Substitutions in a minibinder against large ribosomal subunit protein mL53

The target was large ribosomal subunit protein mL53.

Target sequence: MRRSSAIASHLTSTHLTSLTNPPRQQSPRARSPPPPPPPKMITRFITDVTTKFNPFSPRAKPARLFLSFLPPNARASGMSITTQLLAKSSAEPASLTVKFKDGKEMKLDCDKLGIKGLIEEVDRHSRALQKQADLASG

Starting binder: GERELYERQDRIFDDLFRLLRDVYDDRDANGSLSPESRAAYKAQKASLIRQMNQLVEDAKGKPYMAMVVGIQMEIFQMVVPKIPL

Here is the predicted structure of the unmutated complex.
């Protein structure tokens, strides 16, 4: 196997590995690295997440997208995750409410903030809690 | 991988909300849906339901994605009945 055509596990041609892999949907190199996951925010201090949005509003996307950034073990770890749909006629802006382990409750206007703004506002408080936790462990 | 699932999820929801708005706008502009428009919208809805069901199935082998897609399916199931077809 030539170096230019492969990741160097050339053990393949001289090695046993260009293995007659069973037919499966796996690509060795060209398609196999999954894309990186979305940016992760600090979630260890979050106890409750509530999103509220009007599905008729073109501005609803950040509230829904925030939920996709929660870790896979969120509910198993005790996080309450709730979605509320606003009525079509509602003028209420989309909102994200996050409650933290220190009792702080943060309500963010999703019509004013994009997904990056939502994550940054939540992360700002989480970073403060992380710093407090780091100092207490010292 | 997981990025592909996130991208599919995002497209499904963009299309779902667009369908919801399009149906309401059509009804507002025309008073009612023509038989041709109604059939086209129903086909779009059925396609989205199939896509979302397939996304849930494809996520089952990935514990990280199974929870994320599950929450999104909850939202999907809240929105679909609101499409007035």
């Amino acid at each position: 196997m030539r170096r230019s055509s492969a990741i160097a596990s050339h053990l393949t041609s001289t090695h046993l590995t260009s293995l007659t892999n069973p037919p499966r949907q796996q690509s060795p190199r060209a398609r196999s690295p999954p894309p990186p996951p979305p940016p992760k925010m600090i979630t260890r201090f979050i106890t409750d997440v509530t999103t509220k949005f009007n599905p008729f509003s073109p501005r609803a996307k950040p509230a829904r997208l925030f939920l996709s950034f929660l870790p896979p073990n969120a509910r198993a770890s005790g996080m309450s995750i709730t979605t509320q749909l606003l009525a079509k006629s509602s003028a209420e802006p989309a909102s994200l409410t996050v409650k933290f382990k220190d009792g702080k409750e943060m309500k963010l206007d999703c019509d004013k903030l994009g997904i990056k703004g939502l994550i940054e506002e939540v992360d700002r408080h989480s970073r403060a809690l992380q710093k407090q936790a780091d100092l207490a462990s010292g | 991988g997981e990025r592909e699932l996130y991208e599919r999820q995002d497209r499904i929801f963009d299309d779902l909300f667009r369908l919801l708005r399009d149906v309401y706008d059509d009804r507002d502009a025309n008073g009612s849906l023509s038989p041709e428009s109604r059939a086209a919208y129903k086909a779009q809805k059925a396609s989205l339901i199939r896509q979302m069901n397939q996304l849930v199935e494809d996520a089952k082998g990935k514990p990280y994605m199974a929870m994320v897609v599950g929450i999104q399916m909850e939202i999907f199931q809240m929105v679909v009945p609101k499409i007035p077809l």

All structures and binding outcomes described here were computed, and none was measured.

1. With the starting binder as the working design, R21M lowered predicted affinity and was not kept. Binder R21, in helix 1, lay against target F56, and methionine did the same. The contacts did not explain the loss, although arginine's flat, charged tip may suit an aromatic neighbour better.

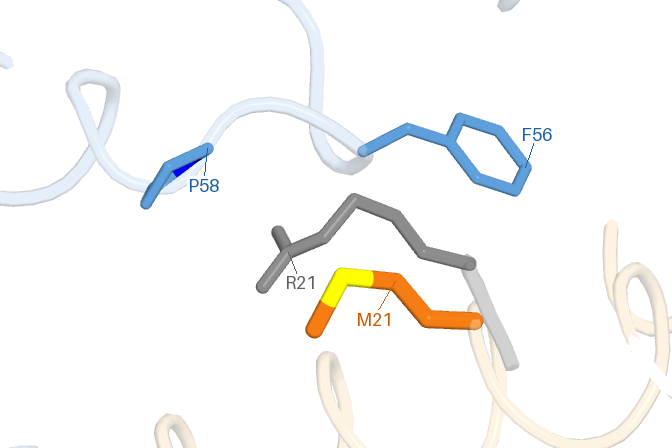
R21M beside target F56 and P58, with the old side chain in gray, the new one in orange and target residues in blue. Each close-up shows one of several predicted models, with close polar atoms joined by dashes; a bond that most other predictions lack is treated as absent in the text.

2. With L20Y and K82E, the binder was expected to bind far less tightly, and both were dropped. In helix 1, Y20 still met target P55 and F56; in helix 3, E82 still met target L85. Binder R21 gained contact with target P55, including a backbone hydrogen bond, but binder F17 left target R64 and binder Q72 lost its hydrogen bond to target S68. The bulkier ring, the reversed charge or both could have been responsible.

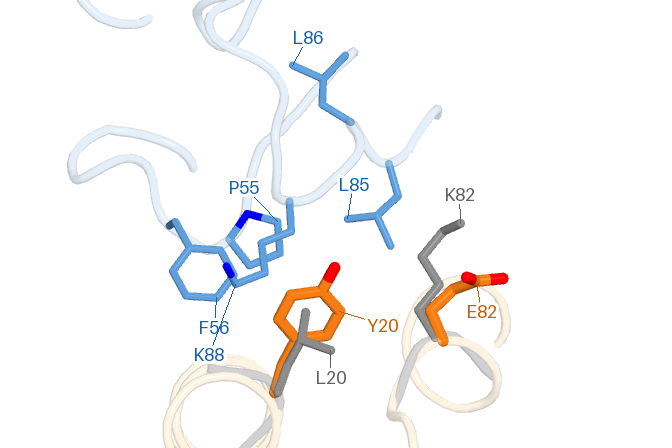
L20Y and K82E near target P55, F56 and L85, with the old binder superimposed on the new pose.

3. The E74Y mutant was predicted to bind much less tightly than the working design and was set aside. Binder E74, in helix 3, had formed a salt bridge with target R75, which a neutral tyrosine cannot replace. The mutant could not be placed reliably on the target, suggesting that this charge pair helped to anchor the helix.

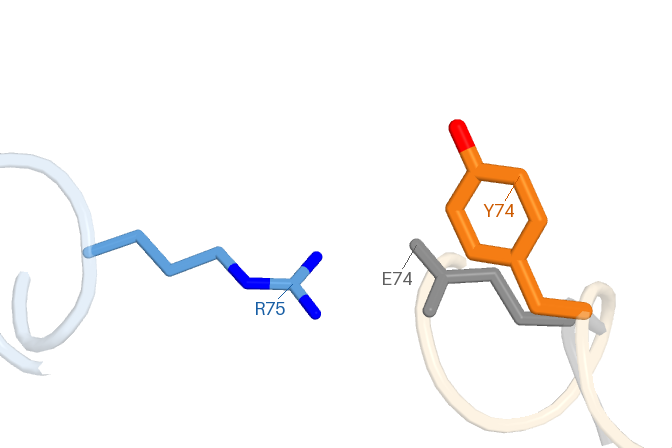
E74Y near target R75, with the mutant superimposed on the earlier design's pose.

4. When the binder acquired L20V and K82L, the modelled complex became far less stable, so neither was retained. Binder L20 had spanned target P55 and F56, whereas the shorter valine reached only F56. Binder L82 stayed against target L85, as lysine had. Reduced coverage of the nonpolar patch was a plausible cause, but the substitutions were not tested separately.

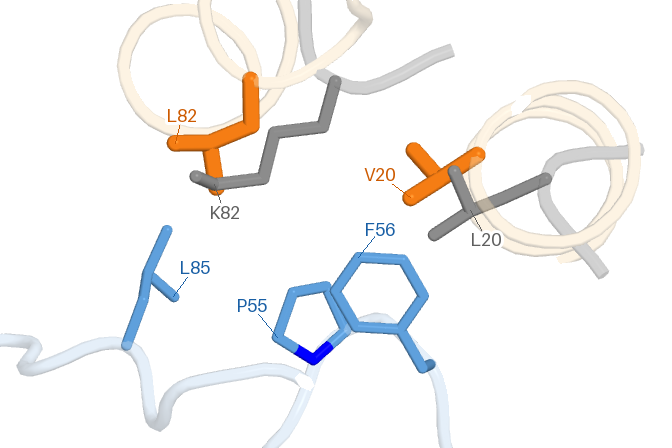
L20V and K82L with target P55, F56 and L85.

5. For F13W with S32K, the prediction was greatly reduced binding, and the working design was unchanged. Binder F13, in helix 1, had rested against target R64, while binder S32 lay in a loop without lasting target contact. The mutant's position was too uncertain to assign new contacts. Tryptophan may have crowded the arginine, though an effect of the added lysine could not be excluded.

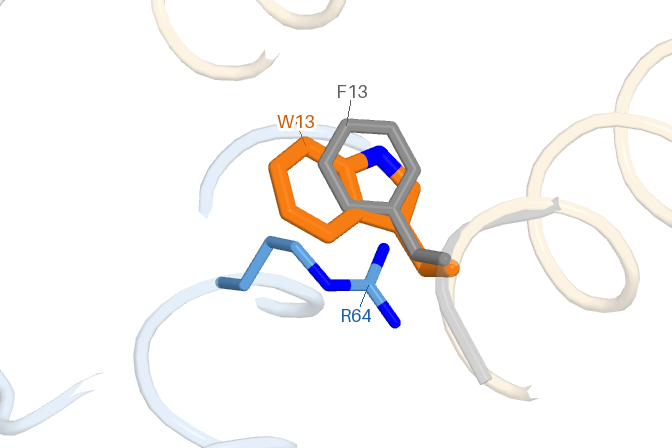
F13W near target R64, with the mutant overlaid on the earlier design's pose.

6. In the mutant carrying F17I and Y64R, the predicted interaction was weakened, and the pair was discarded. Binder F17, in helix 1, had touched target F53, P55 and R64; isoleucine kept only P55. At binder position 64, in helix 3, arginine preserved the contact with target P72. The pose shifted, separating binder R21 from target F56 and breaking the hydrogen bonds from binder Q72 to target R64 and S68. The broad phenyl ring probably filled its site better than a branched side chain.

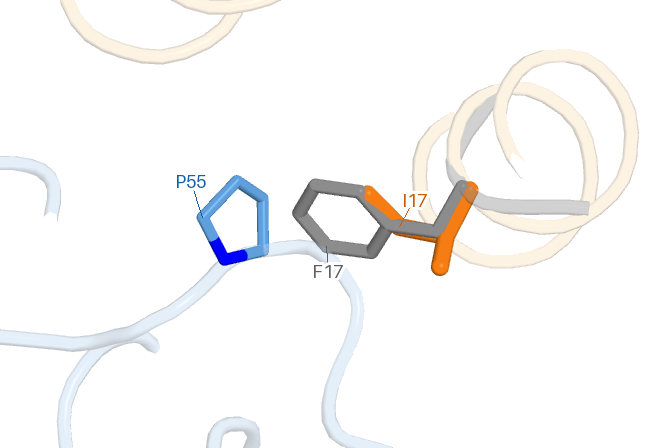
F17I beside target P55, with the old binder overlaid on the new pose.

7. Relative to the working design, Q72I with K82E lowered computed affinity, and neither was carried forward. Binder Q72, in helix 3, had hydrogen-bonded to target R64 and S68, but isoleucine, with no polar side-chain group, only grazed S68. Binder E82 no longer held contact with target L85. New contacts from binder E7, Q9 and D10 to target P34, R64 and P35, respectively, apparently did not compensate.

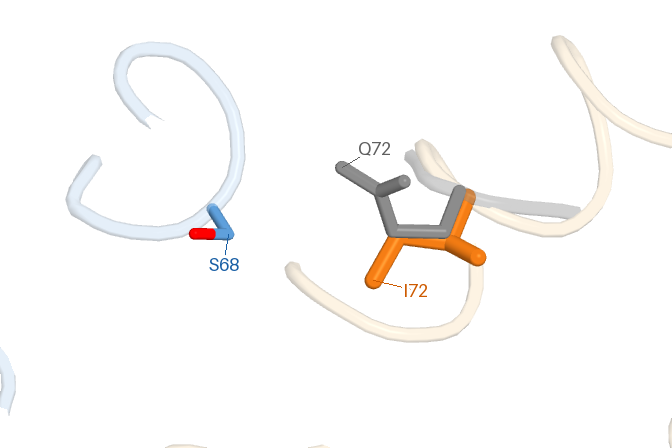
Q72I beside target S68, with the old binder superimposed on the new pose.

8. With D10Q and D14Y, both in helix 1, the binder was expected to bind less tightly, so the aspartates stayed. Binder D10 had formed salt bridges with target K61 and R64, and binder D14 with K61. Glutamine merely brushed K61, tyrosine found no steady partner, and binder Q72 lost its hydrogen bond to target S68. This basic stretch of target helix seemed to prefer acidic partners.

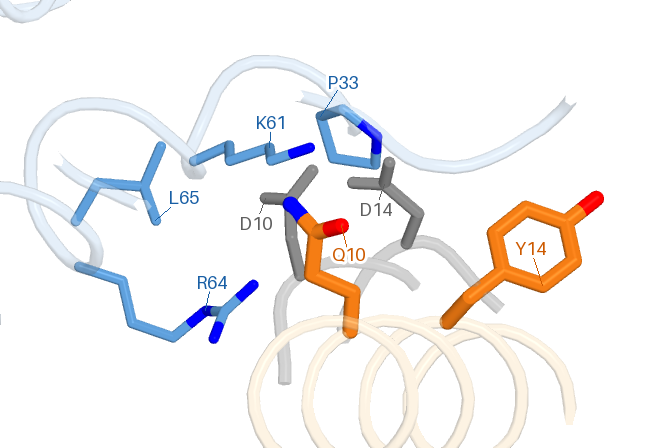
D10Q and D14Y with target P33, K61, R64 and L65.

9. The mutant with E74G and I75K was predicted to bind far less tightly than the working design and was not pursued. In helix 3, binder E74 had paired with target R75, and binder I75 had lain against target T83. No dependable pose emerged for the mutant. Glycine removed the charge and may have loosened the helix, while lysine may have been poorly tolerated in place of a nonpolar side chain near target arginines.

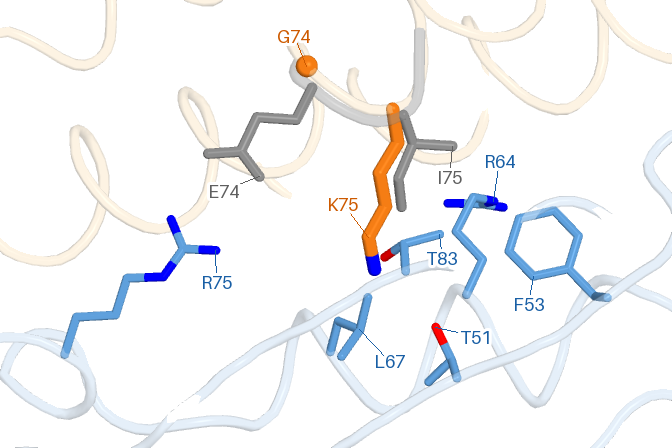
E74G and I75K near target R64, R75 and T83, with the mutant overlaid on the earlier design's pose.

10. Once the binder acquired F17M and L20M, the modelled complex was much less stable, and both were rejected. Binder M17 kept target P55 but lost F53 and R64, while binder M20 kept target F56 but lost P55. Because methionine is also hydrophobic, the result suggested that this patch depended on side-chain shape as well as nonpolar character.

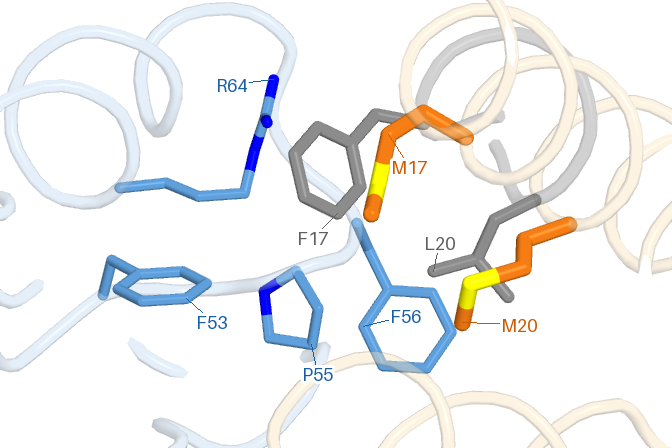
F17M and L20M with target F53, P55, F56 and R64.

11. For F13D, the prediction was greatly enhanced binding, and this mutant became the working design. Where binder F13 had simply leaned on target R64, aspartate formed a salt bridge with it. The pose shifted and binder P63 reached target P72. Binder D10 gave up its bridge to target R64, and binder Q72 its hydrogen bonds to target R64 and S68. A well-placed negative charge apparently outweighed these losses and suited the arginine better than an aromatic ring.

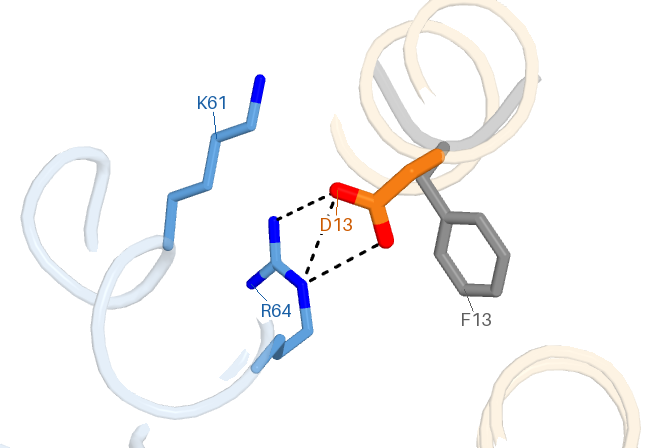
F13D near target K61 and R64, with the old binder superimposed on the new pose.

12. In the mutant carrying R18D and M67F, the predicted interaction was strengthened, and both joined the working design. Binder R18, in helix 1, had lacked a steady partner, whereas aspartate formed a salt bridge with R29 in a target loop. In helix 3, binder M67 had touched only target P72; in a shifted pose, phenylalanine also reached L70, A74 and I81. Either better charge matching or broader hydrophobic contact could have produced the gain.

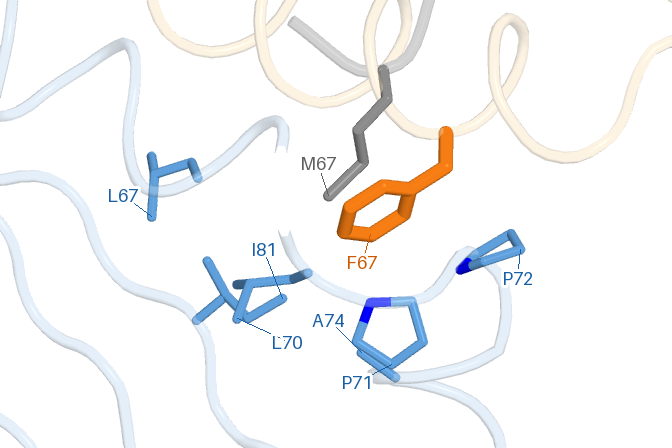
M67F among target L67, L70, P71, P72, A74 and I81.

13. Against the working design, Y24D with A40I raised predicted affinity, and both were adopted. In helix 1, binder D24 kept tyrosine's contacts with target F56 and K88 and added a salt bridge to K88. Binder position 40, in helix 2, had no steady target contact before or after. As the pose shifted, binder R21 met target P58 and binder V79 met target L85, while binder F67 left target A74. The new charge pair offered a likely explanation, although Y24D was not tested alone.

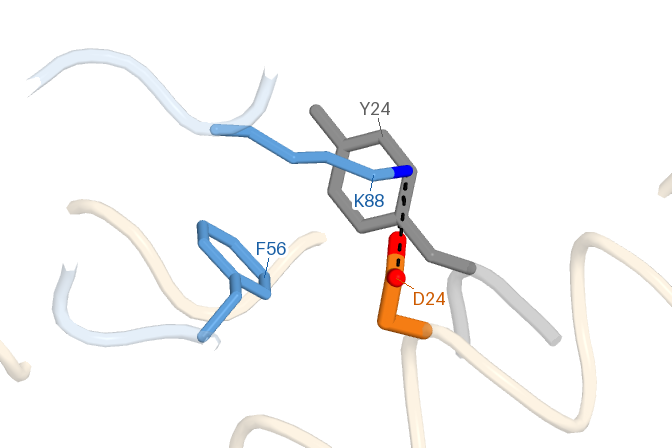
Y24D with target F56 and K88.

14. With D18E and I40A, the binder was expected to bind about as tightly, and the working design kept D18 and I40. Binder E18 lost the salt bridge to target R29, binder A40 had no steady target contact, and binder F67 regained target A74. Unless opposing effects cancelled, neither that bridge nor the isoleucine contributed much, though a negative charge at binder position 18 might still have helped.

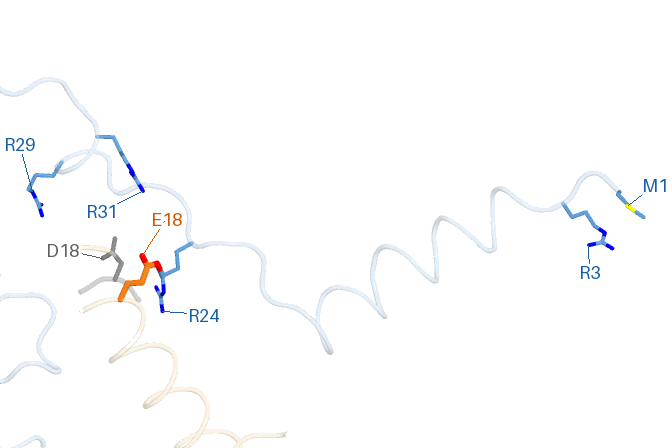
D18E with target R24, R29 and R31.

15. The mutant with R11L and I75A was predicted to bind far less tightly than the working design and was dropped. In helix 1, binder R11 had made no lasting contact, and leucine only skimmed target R31. Binder I75 had sat against target R64 and T83, but alanine met target P55 instead, in a different pose. Shrinking this side chain may have unseated helix 3, although R11L could have contributed.

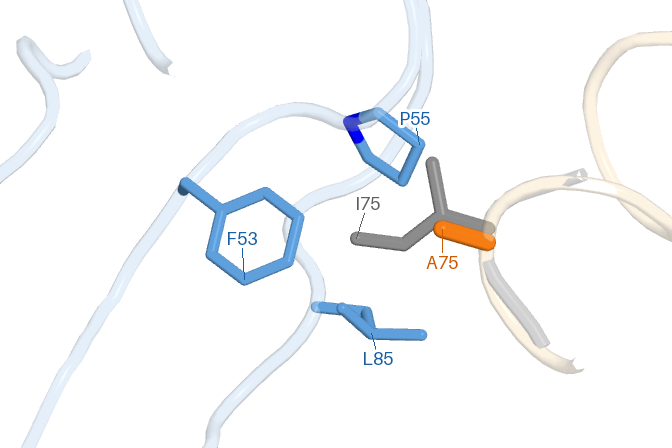
I75A near target F53, P55 and L85, with the old binder overlaid on the new pose.

16. When the binder acquired P63L, the modelled complex was about as stable as before, and proline was retained. Binder P63, early in helix 3, had only lightly touched target P72, and leucine made fuller contact. The pose shifted, with binder F67 gaining target A74 and binder V79 losing target L85. Added contact at one end of the helix may have been offset at the other.

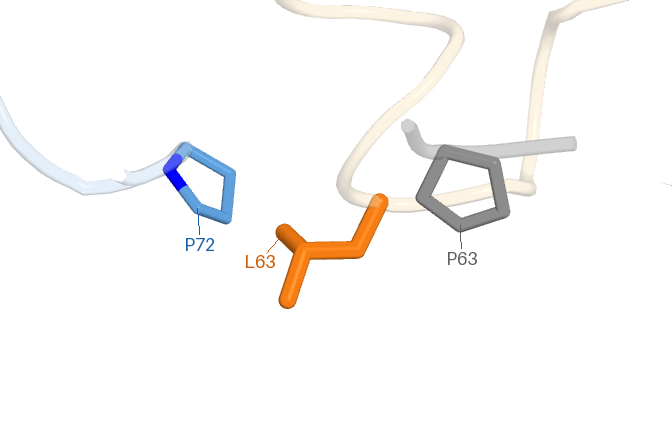
P63L beside target P72.

The best design overall was mutant 13, which carried F13D, R18D, Y24D, A40I and M67F. It was predicted to bind far better than the starting binder, and its interface was modelled with confidence.

Final binder: GERELYERQDRIDDDLFDLLRDVDDDRDANGSLSPESRAIYKAQKASLIRQMNQLVEDAKGKPYMAFVVGIQMEIFQMVVPKIPL

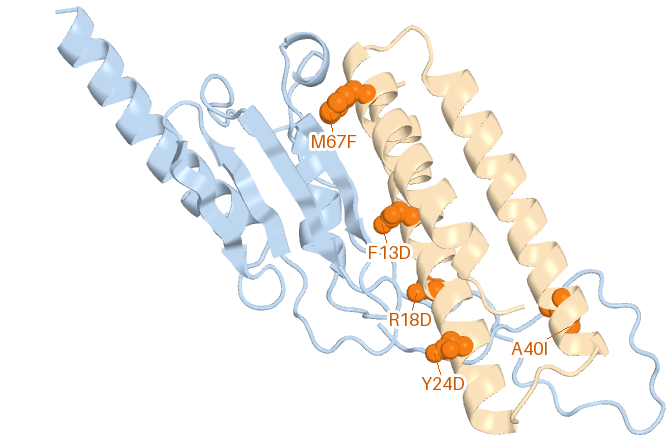
The whole final complex, with the target in pale blue, the binder in pale orange and side chains that differ from the start as orange spheres.

The predictions favored an acidic helix 1 facing the target's basic residues. The clearest case was binder D13 opposite target R64, supported by binder D10 and D14 at target K61 and binder D24 at target K88. Binder D15, D18, D22 and D26 also paired with arginines in a target loop, though the D18 bridge appeared dispensable. In helix 3, the predictions favored keeping binder E74 opposite target R75.

They also favored nonpolar side chains of matching shape, although this evidence came from paired substitutions. Binder F17 and L20 together covered target F53, P55 and F56; binder F67 lay against target L70, P71, P72 and I81; and binder I75 met target R64 and T83. On these predictions, the binder changes to avoid were removing the acids at positions 10, 14 and 74, placing an aromatic ring at 13, replacing R21 with methionine or Q72 with isoleucine, reshaping F17 or L20, and making position 75 small or positively charged.